# A nanobody against the helix and strands of a lipoprotein

How does a binder grip a surface that is charged on one side and partly greasy on the other? The site on this target, a periplasmic or secreted lipoprotein, set a helix bearing acidic and basic side chains beside strands that mixed hydrophobic and polar ones. Covering the hydrophobic groups can pay, but polar groups that lose their water need new partners.

Target sequence: MPKLKVLSGVDLIKLFEDFGFSVISQKGSHIKILRLHQGERQVLVFPNHKEIDKGTLKAIYRQATKYIPESELKGQFYYE

Starting nanobody: QVQLQESGGGLVQAGGSLRLSCKASGISSNRFSATWYRQAPGKERELVALINVRGQSDTVDSVKGRFTISRDNVQNTVYLEMNNLKPEDTAVYYCNAQLPGSTEQYWGQGTQVTVSS

This is the structural model for those sequences.
């Protein structure tokens, strides 16, 4: 199994911006990001922590694969 | 200091057109995401259009085909072209900007758009 990277909320903002997402709100510690893709509004929510806990990061990865092919996303979350 | 200033609002007859501008000052980056919102009296503020840091843009269904958002990265200005305006489009329009990798939001003071029948 490839090793999971240590990522922050800001790292995720930058990561998802490369896939066309933009921050549309922050409510408390949670960031909501959105992209419009082929007529579909796609939304992700994650904590704005300086170090996102490993279990939470894996959950974010799983949710993001609903919108981004895993082959494109895996290298952003995992070391090769 | 990032500051946003909207302009281009006014009174227009139904079926008319307006172009809103949102000039951003104090930005050192050529790339920022921007969103237009509007708020009609007695209503909650609603998203109208966005343009992301990659330059991809879209509008909500209620204005699709009538409104277009664009960005001039040289002048750090975001535009909302509004065509075939309807009385339902009457609202204060606000520009919101966000720099890449930031959660900080910058807001303009708003510009009034009034569409008469």
């Amino acid at each position: 199994m490839p090793k999971l990277k240590v990522l922050s909320g800001v790292d995720l903002i930058k990561l998802f911006e490369d896939f066309g997402f933009s921050v549309i709100s922050q409510k408390g510690s949670h960031i909501k990001i959105l992209r419009l893709h082929q007529g579909e509004r796609q939304v992700l929510v994650f904590p704005n922590h300086k170090e996102i806990d490993k279990g939470t990061l894996k959950a974010i990865y799983r949710q993001a694969t609903k919108y981004i092919p895993e082959s494109e996303l895996k290298g952003q979350f995992y070391y090769e | 200091q990032v500051q946003l200033q909207e302009s281009g609002g006014g009174l227009v007859q139904a079926g008319g057109s307006l172009r809103l501008s949102c000039k951003a000052s104090g930005i050192s980056s050529n790339r920022f995401s921007a969103t237009w919102y509007r708020q009609a009296p007695g209503k909650e503020r609603e998203l109208v259009a966005l343009i992301n840091v990659r330059g991809q843009s879209d509008t909500v269904d209620s204005v699709k085909g009538r409104f277009t958002i664009s960005r001039d990265n040289v002048q750090n200005t975001v535009y909302l072209e509004m065509n075939n305006l309807k009385p339902e489009d009457t609202a204060v329009y606000y520009c919101n900007a966000q720099l890449p990798g930031s959660t900080e939001q910058y807001w303009g003071q708003g510009t009034q758009v009034t569409v008469s029948s």

Residues are numbered sequentially along each chain, without an antibody numbering scheme. All structures and effects here came from computational prediction, and none was measured.

In the starting model, the nanobody's CDR2 loop lay against target E17, D18, G20, L34 and L36, while CDR3 reached target E17, V23, Q26 and I31. Every replacement was made in the nanobody, on the running best, and was carried forward only if the variant improved on it.

## CDR3 and the loops beside it

For G101Y, in CDR3, the binding prediction was weaker than for the starting design. The glycine had made a backbone hydrogen bond to target E17. Tyrosine kept it, packed against target K14 and E17, and hydrogen-bonded to target D18. These extra contacts did not explain the loss, although the loop may have needed glycine's conformational freedom.

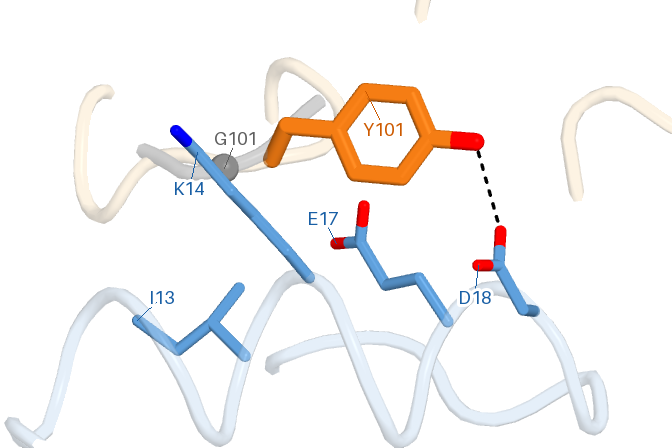
G101Y beside target K14, E17 and D18, with the old side chain in gray, the new one in orange and target residues in blue. In every panel, a dashed line is a polar contact in that particular model; the discussion ignores those that don't recur across predictions.

With T103S, further along CDR3, predicted affinity held. Serine preserved threonine's hydrogen bond to target Q26 and its packing on target I31, and added a hydrogen bond to target N48. Trading a methyl group for another polar contact brought no evident gain.

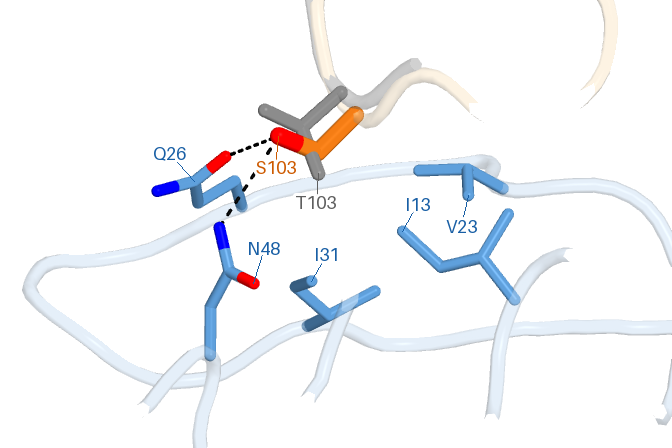
T103S with target Q26, I31 and N48.

Following S33Q in CDR1, V53R in CDR2 and Q105T in CDR3, the modelled complex was less stable. Q33 hydrogen-bonded to target E17 and S22, where serine had only grazed S22. However, R53 lost valine's packing on target E17, T105 gave up faint contacts with target V23 to S25, and nanobody N52 lost its bond to the target G20 backbone. The losses may have outweighed the new bonds.

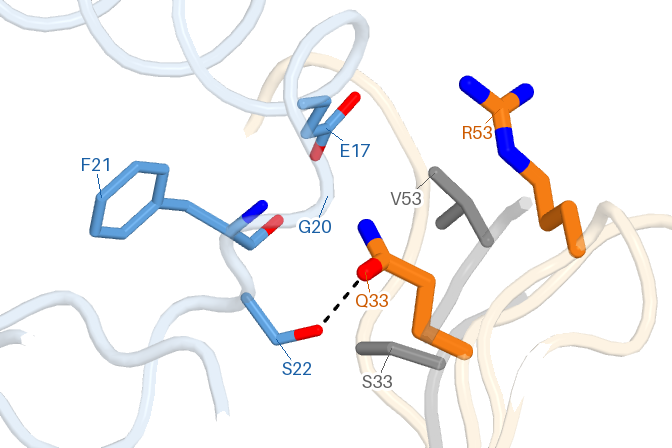
S33Q and V53R near target E17, G20 and S22.

The CDR3 variant with P100L and S102N was predicted to bind far less favorably than the running best. The proline had only brushed target E17, and the serine target I13 and V23. The variant had no reliable docked arrangement, so neither replacement could be singled out.

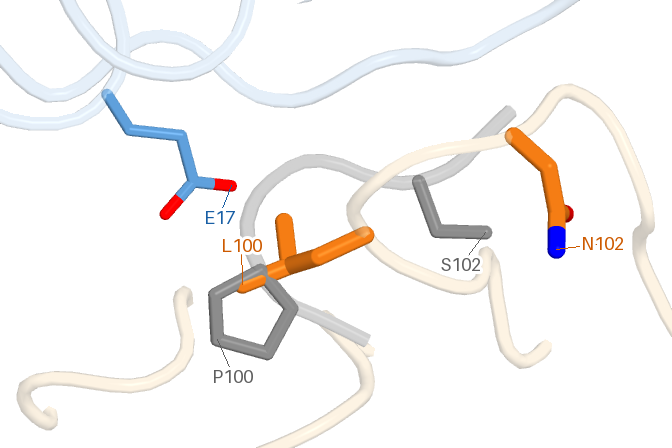
P100L and S102N with target E17.

## Around the target's leucines and the helix edge

The CDR2 replacement D58E left predicted binding about unchanged. Glutamate rested on target L36 as aspartate had, so an acid one carbon longer seemed to offer that leucine nothing new.

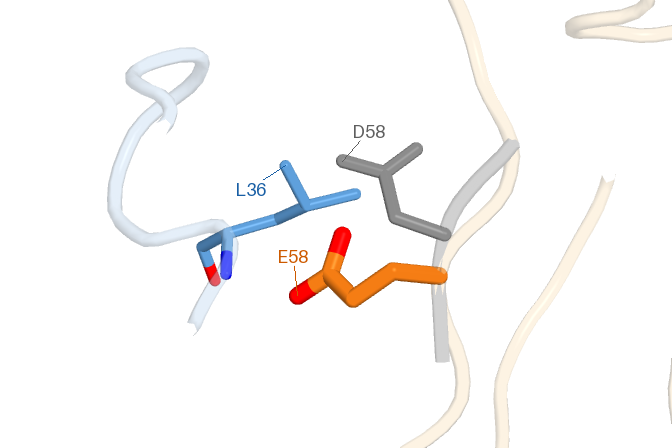
D58E beside target L36.

As a result of L50F in CDR2 and P100D in CDR3, computed affinity fell sharply. L50 had packed on target L34 and P100 had lain near target E17, but the variant could not be placed with confidence. Crowding by the ring and repulsion between acids were both plausible, and neither was isolated.

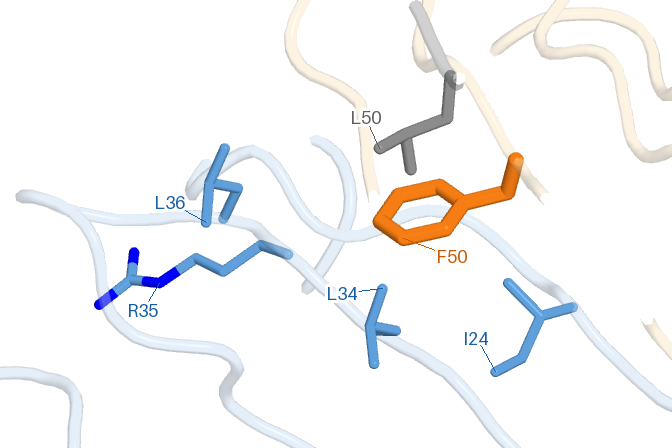
L50F near target I24, L34 and L36.

Following P100F alone, the predicted complex was less stable. Proline's light touch on target E17 gave way to a model with no dependable pose. This isolated position 100 and suggested that a large hydrophobic group was a poor exchange for proline next to the acidic helix.

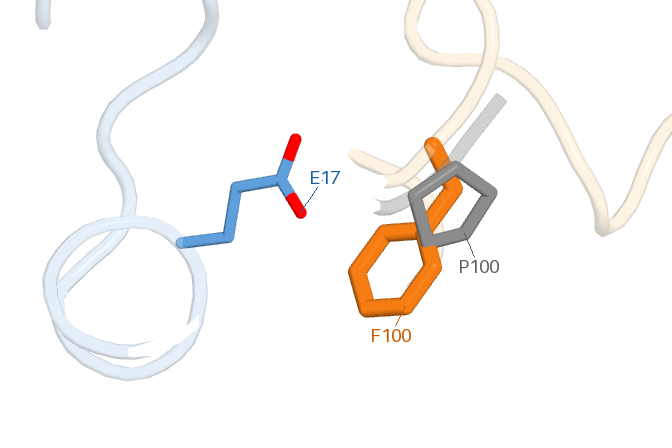
P100F with target E17.

The variant combining N52V in CDR2 and S102D in CDR3 was computed to bind about as favorably as the running best, though in a different pose. N52 had packed on target G20 and hydrogen-bonded to its backbone, whereas valine packed on target R41. Position 102 moved from grazing target I13 and V23 to grazing target Q38.

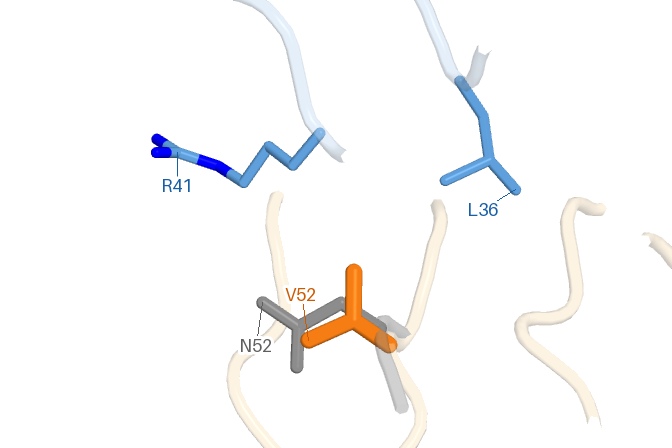
N52V near target L36 and R41, with the old binder laid onto the new pose.

For L50I with N52D, both in CDR2, the binding prediction was also about level, and the pose again shifted. Isoleucine added target L36 to leucine's contact with L34, while aspartate left target G20 and barely reached target G39 and R41. Both shifted variants lacked N52, hinting that its backbone bond helped set the original orientation.

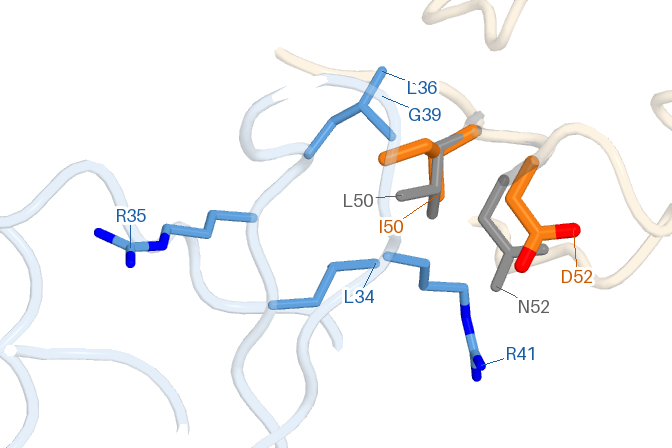
L50I and N52D near target L34, L36, G39 and R41, with the old binder laid onto the new pose.

With R54L in CDR2, predicted affinity increased, and this variant became the running best. Arginine had packed on target D18 and hydrogen-bonded to its backbone, without a salt bridge. Leucine packed on target G20 instead. A shorter, uncharged side chain may have been cheaper to settle against the end of the helix.

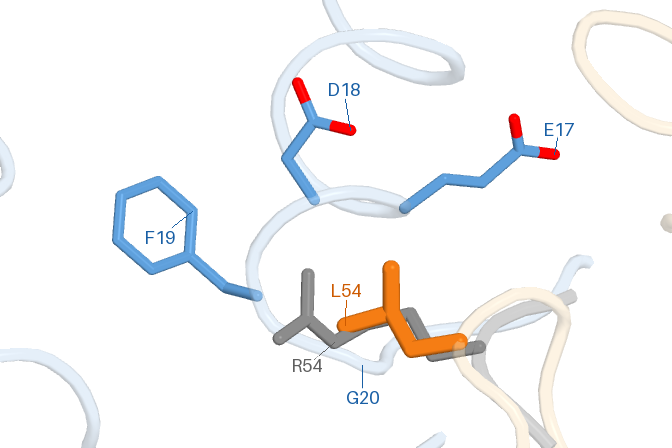
R54L beside target D18 and G20.

Following L50I and G101Y on this new background, the modelled complex was less stable. Isoleucine packed on target L36, where leucine had by now only brushed target S22 and L34. Tyrosine kept the backbone bond to target E17 and added packing on target K14. Its earlier result alone made it the likelier cause.

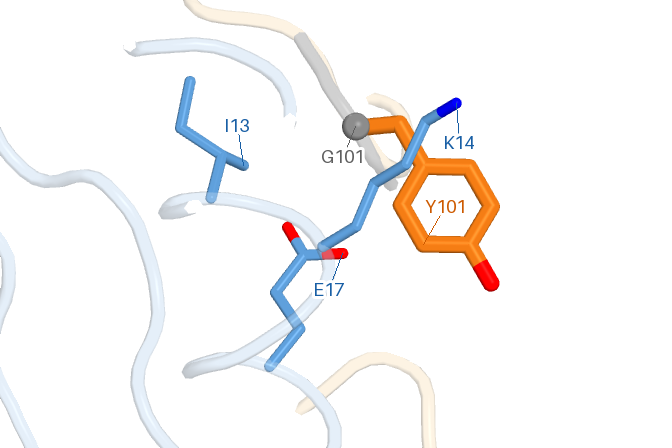
G101Y beside target I13, K14 and E17.

## CDR2 and CDR3 along the strands

The variant with D58N and T103V was predicted to bind more favorably and became the running best. N58 stayed packed on target L36 and gained a hydrogen bond to its backbone, a natural role for an amide. V103 gave up threonine's hydrogen bond to target Q26 but still packed on Q26 and I31. Both replacements reduced polarity beside hydrophobic residues, which may have helped, though their shares could not be separated.

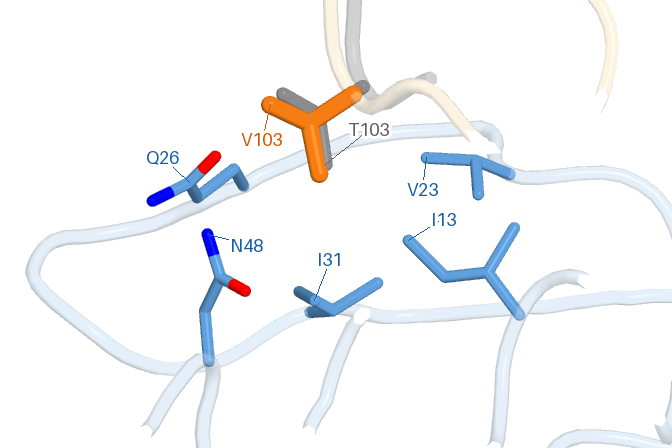
T103V among target V23, Q26 and I31.

For V53E, N58R and V103I together, predicted binding was much weaker. The original residues had held target E17, L36, and Q26 with I31, respectively, and the variant yielded no trustworthy pose. An acid facing target E17 was one suspect, but the larger side chains at 58 and 103 might also have fitted poorly.

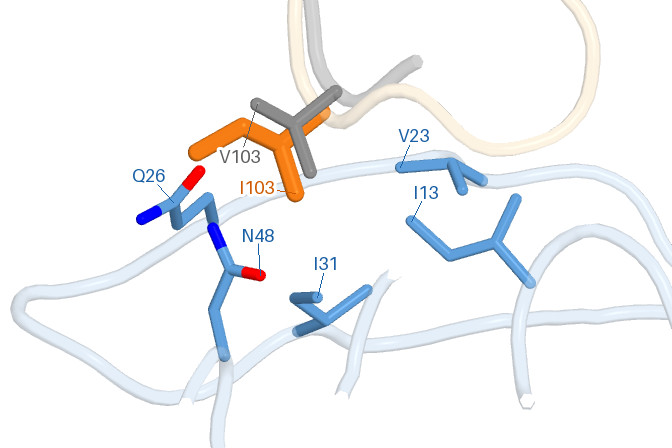
V103I near target Q26 and I31, with the variant laid onto the earlier design's pose.

As a result of S57G in CDR2, computed affinity rose, giving a new running best. Neither serine nor glycine made lasting contact with the target, although nanobody L50 now packed on target S22. The effect was presumably indirect, perhaps because glycine let the loop settle differently.

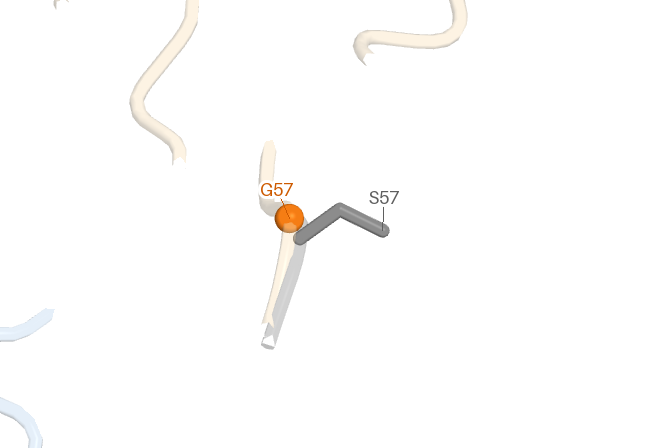
S57G, with no target residue close enough to be drawn.

Following N30R in CDR1 with Q98V and P100R in CDR3, the predicted complex was more stable, and all three were carried forward. Position 30 stayed clear of the target. V98 lost glutamine's hydrogen bond to the target V23 backbone but kept the packing. R100 formed a salt bridge with target D18, where proline had merely brushed E17.

Elsewhere, nanobody L50 packed on target L34, and Q105 bonded to the target I24 backbone. Charge pairing could explain why arginine appeared in an improved variant when leucine, aspartate and phenylalanine at 100 had not, but it was never tested alone.

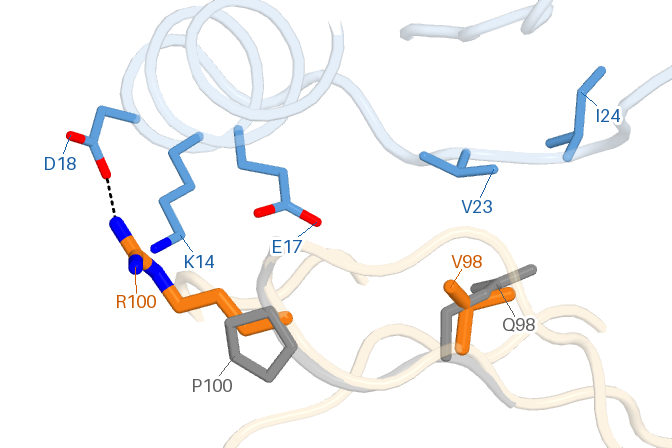
Q98V and P100R with target E17, D18, V23 and I24.

The variant with N58L and G101F was computed to bind far less favorably than the running best. L58 packed on target L34 and L36 but lost the backbone bond to L36. F101 kept its backbone bond to target E17 and touched target K14. Nanobody Y37 gained a bond to the target I24 backbone as Q105 lost its own, and L50 and V53 came off target L34 and E17. The added bulk seemed to have unseated several contacts.

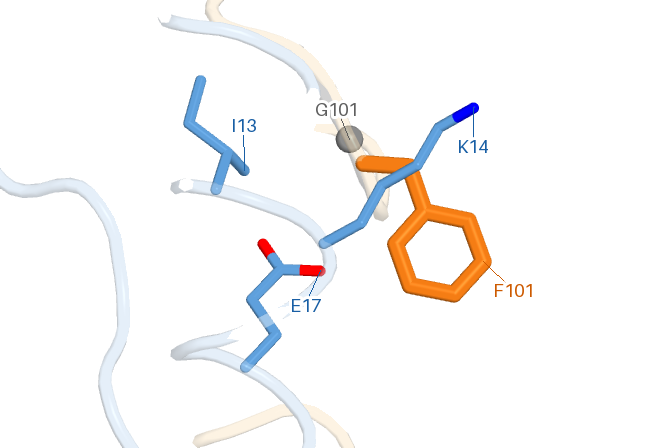
G101F beside target I13, K14 and E17.

## The CDR2 face over the target sheet

L50V left the binding prediction about where it was. Leucine had covered target L34 and L36, while valine reached only L36. Nanobody L47 took up packing on target L34, which may have made up for the shorter side chain.

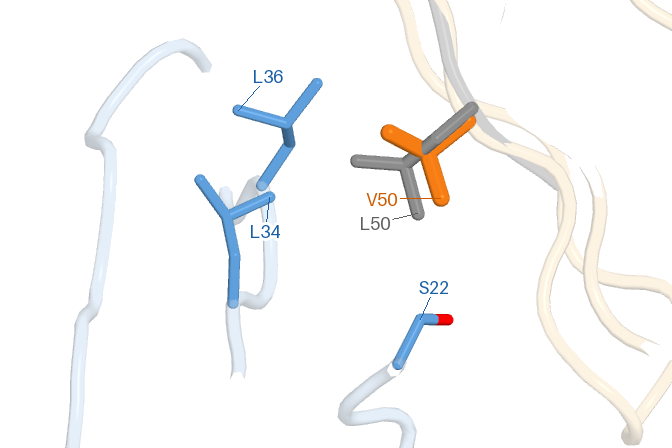
L50V with target S22, L34 and L36.

With N52H and T59N in CDR2 and L99G in CDR3, predicted affinity dropped steeply. Histidine exchanged the bond to the target G20 backbone for bonds to the backbones of target E17 and F21, and packed on G20 and F21. Positions 59 and 99 still only skimmed target L36 and E17, while nanobody Q105 lost its bond to target I24. These contacts did not clearly account for so large a fall, though G99 might have loosened CDR3.

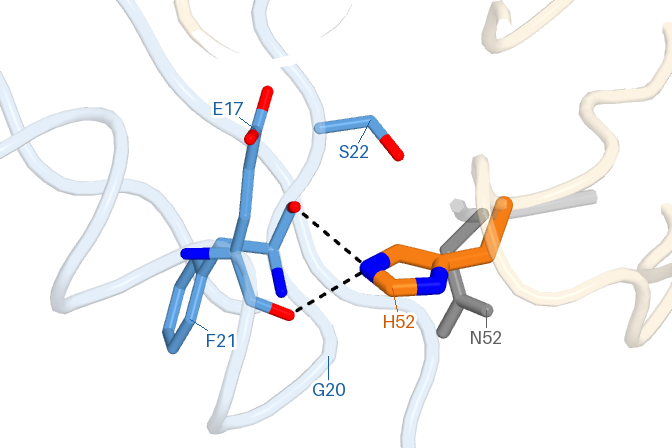
N52H among target E17, G20, F21 and S22.

Following L50H and T59V in CDR2, the modelled complex was less stable. Histidine left target L34 and L36 to pack on and hydrogen-bond with target S22, and V59 lost threonine's faint touch on L36. The polar bond may have been a poor trade for covering two leucines.

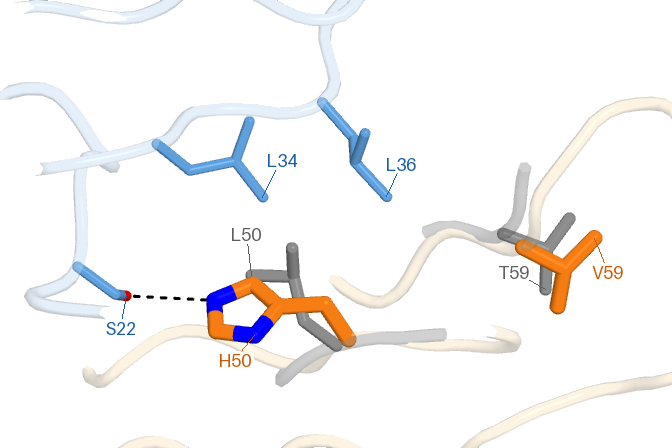
L50H and T59V near target S22, L34 and L36.

## What this surface asks of a binder

The best design overall carried N30R, R54L, S57G, D58N, Q98V, P100R and T103V. It was predicted to bind far better than the start, with a confidently modelled interface.

Its sequence: QVQLQESGGGLVQAGGSLRLSCKASGISSRRFSATWYRQAPGKERELVALINVLGQGNTVDSVKGRFTISRDNVQNTVYLEMNNLKPEDTAVYYCNAVLRGSVEQYWGQGTQVTVSS

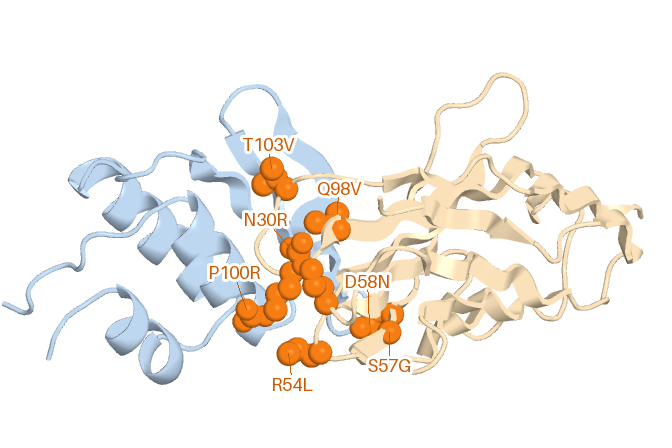
The whole final complex, with the target in pale blue, the nanobody in pale orange and side chains that differ from the start as orange spheres.

The predictions favored modest aliphatic side chains over the target's strands: leucine or valine at nanobody position 50 by target L34 and L36, V98 on target V23, and V103 on target Q26 and I31. At the helix, they favored V53 on target E17, L54 (which ended up against target D18) and R100 paired with that same acid. Nanobody N52, N58, G101 and Q105 supplied hydrogen bonds, to the target's G20 backbone, L36 backbone, E17 and I24 backbone respectively. Glycine was also preferred at 57, away from the contact surface.

The predictions disfavored aromatic rings at 101 and phenylalanine at 100. Variants with a charge at 53 or a ring at 50 also fared poorly, though always alongside other replacements. Overall, the models favored compact packing, amides that reached the target's backbone and a positive charge placed to meet target D18, while extra contacts from bulky side chains were no guarantee of a gain.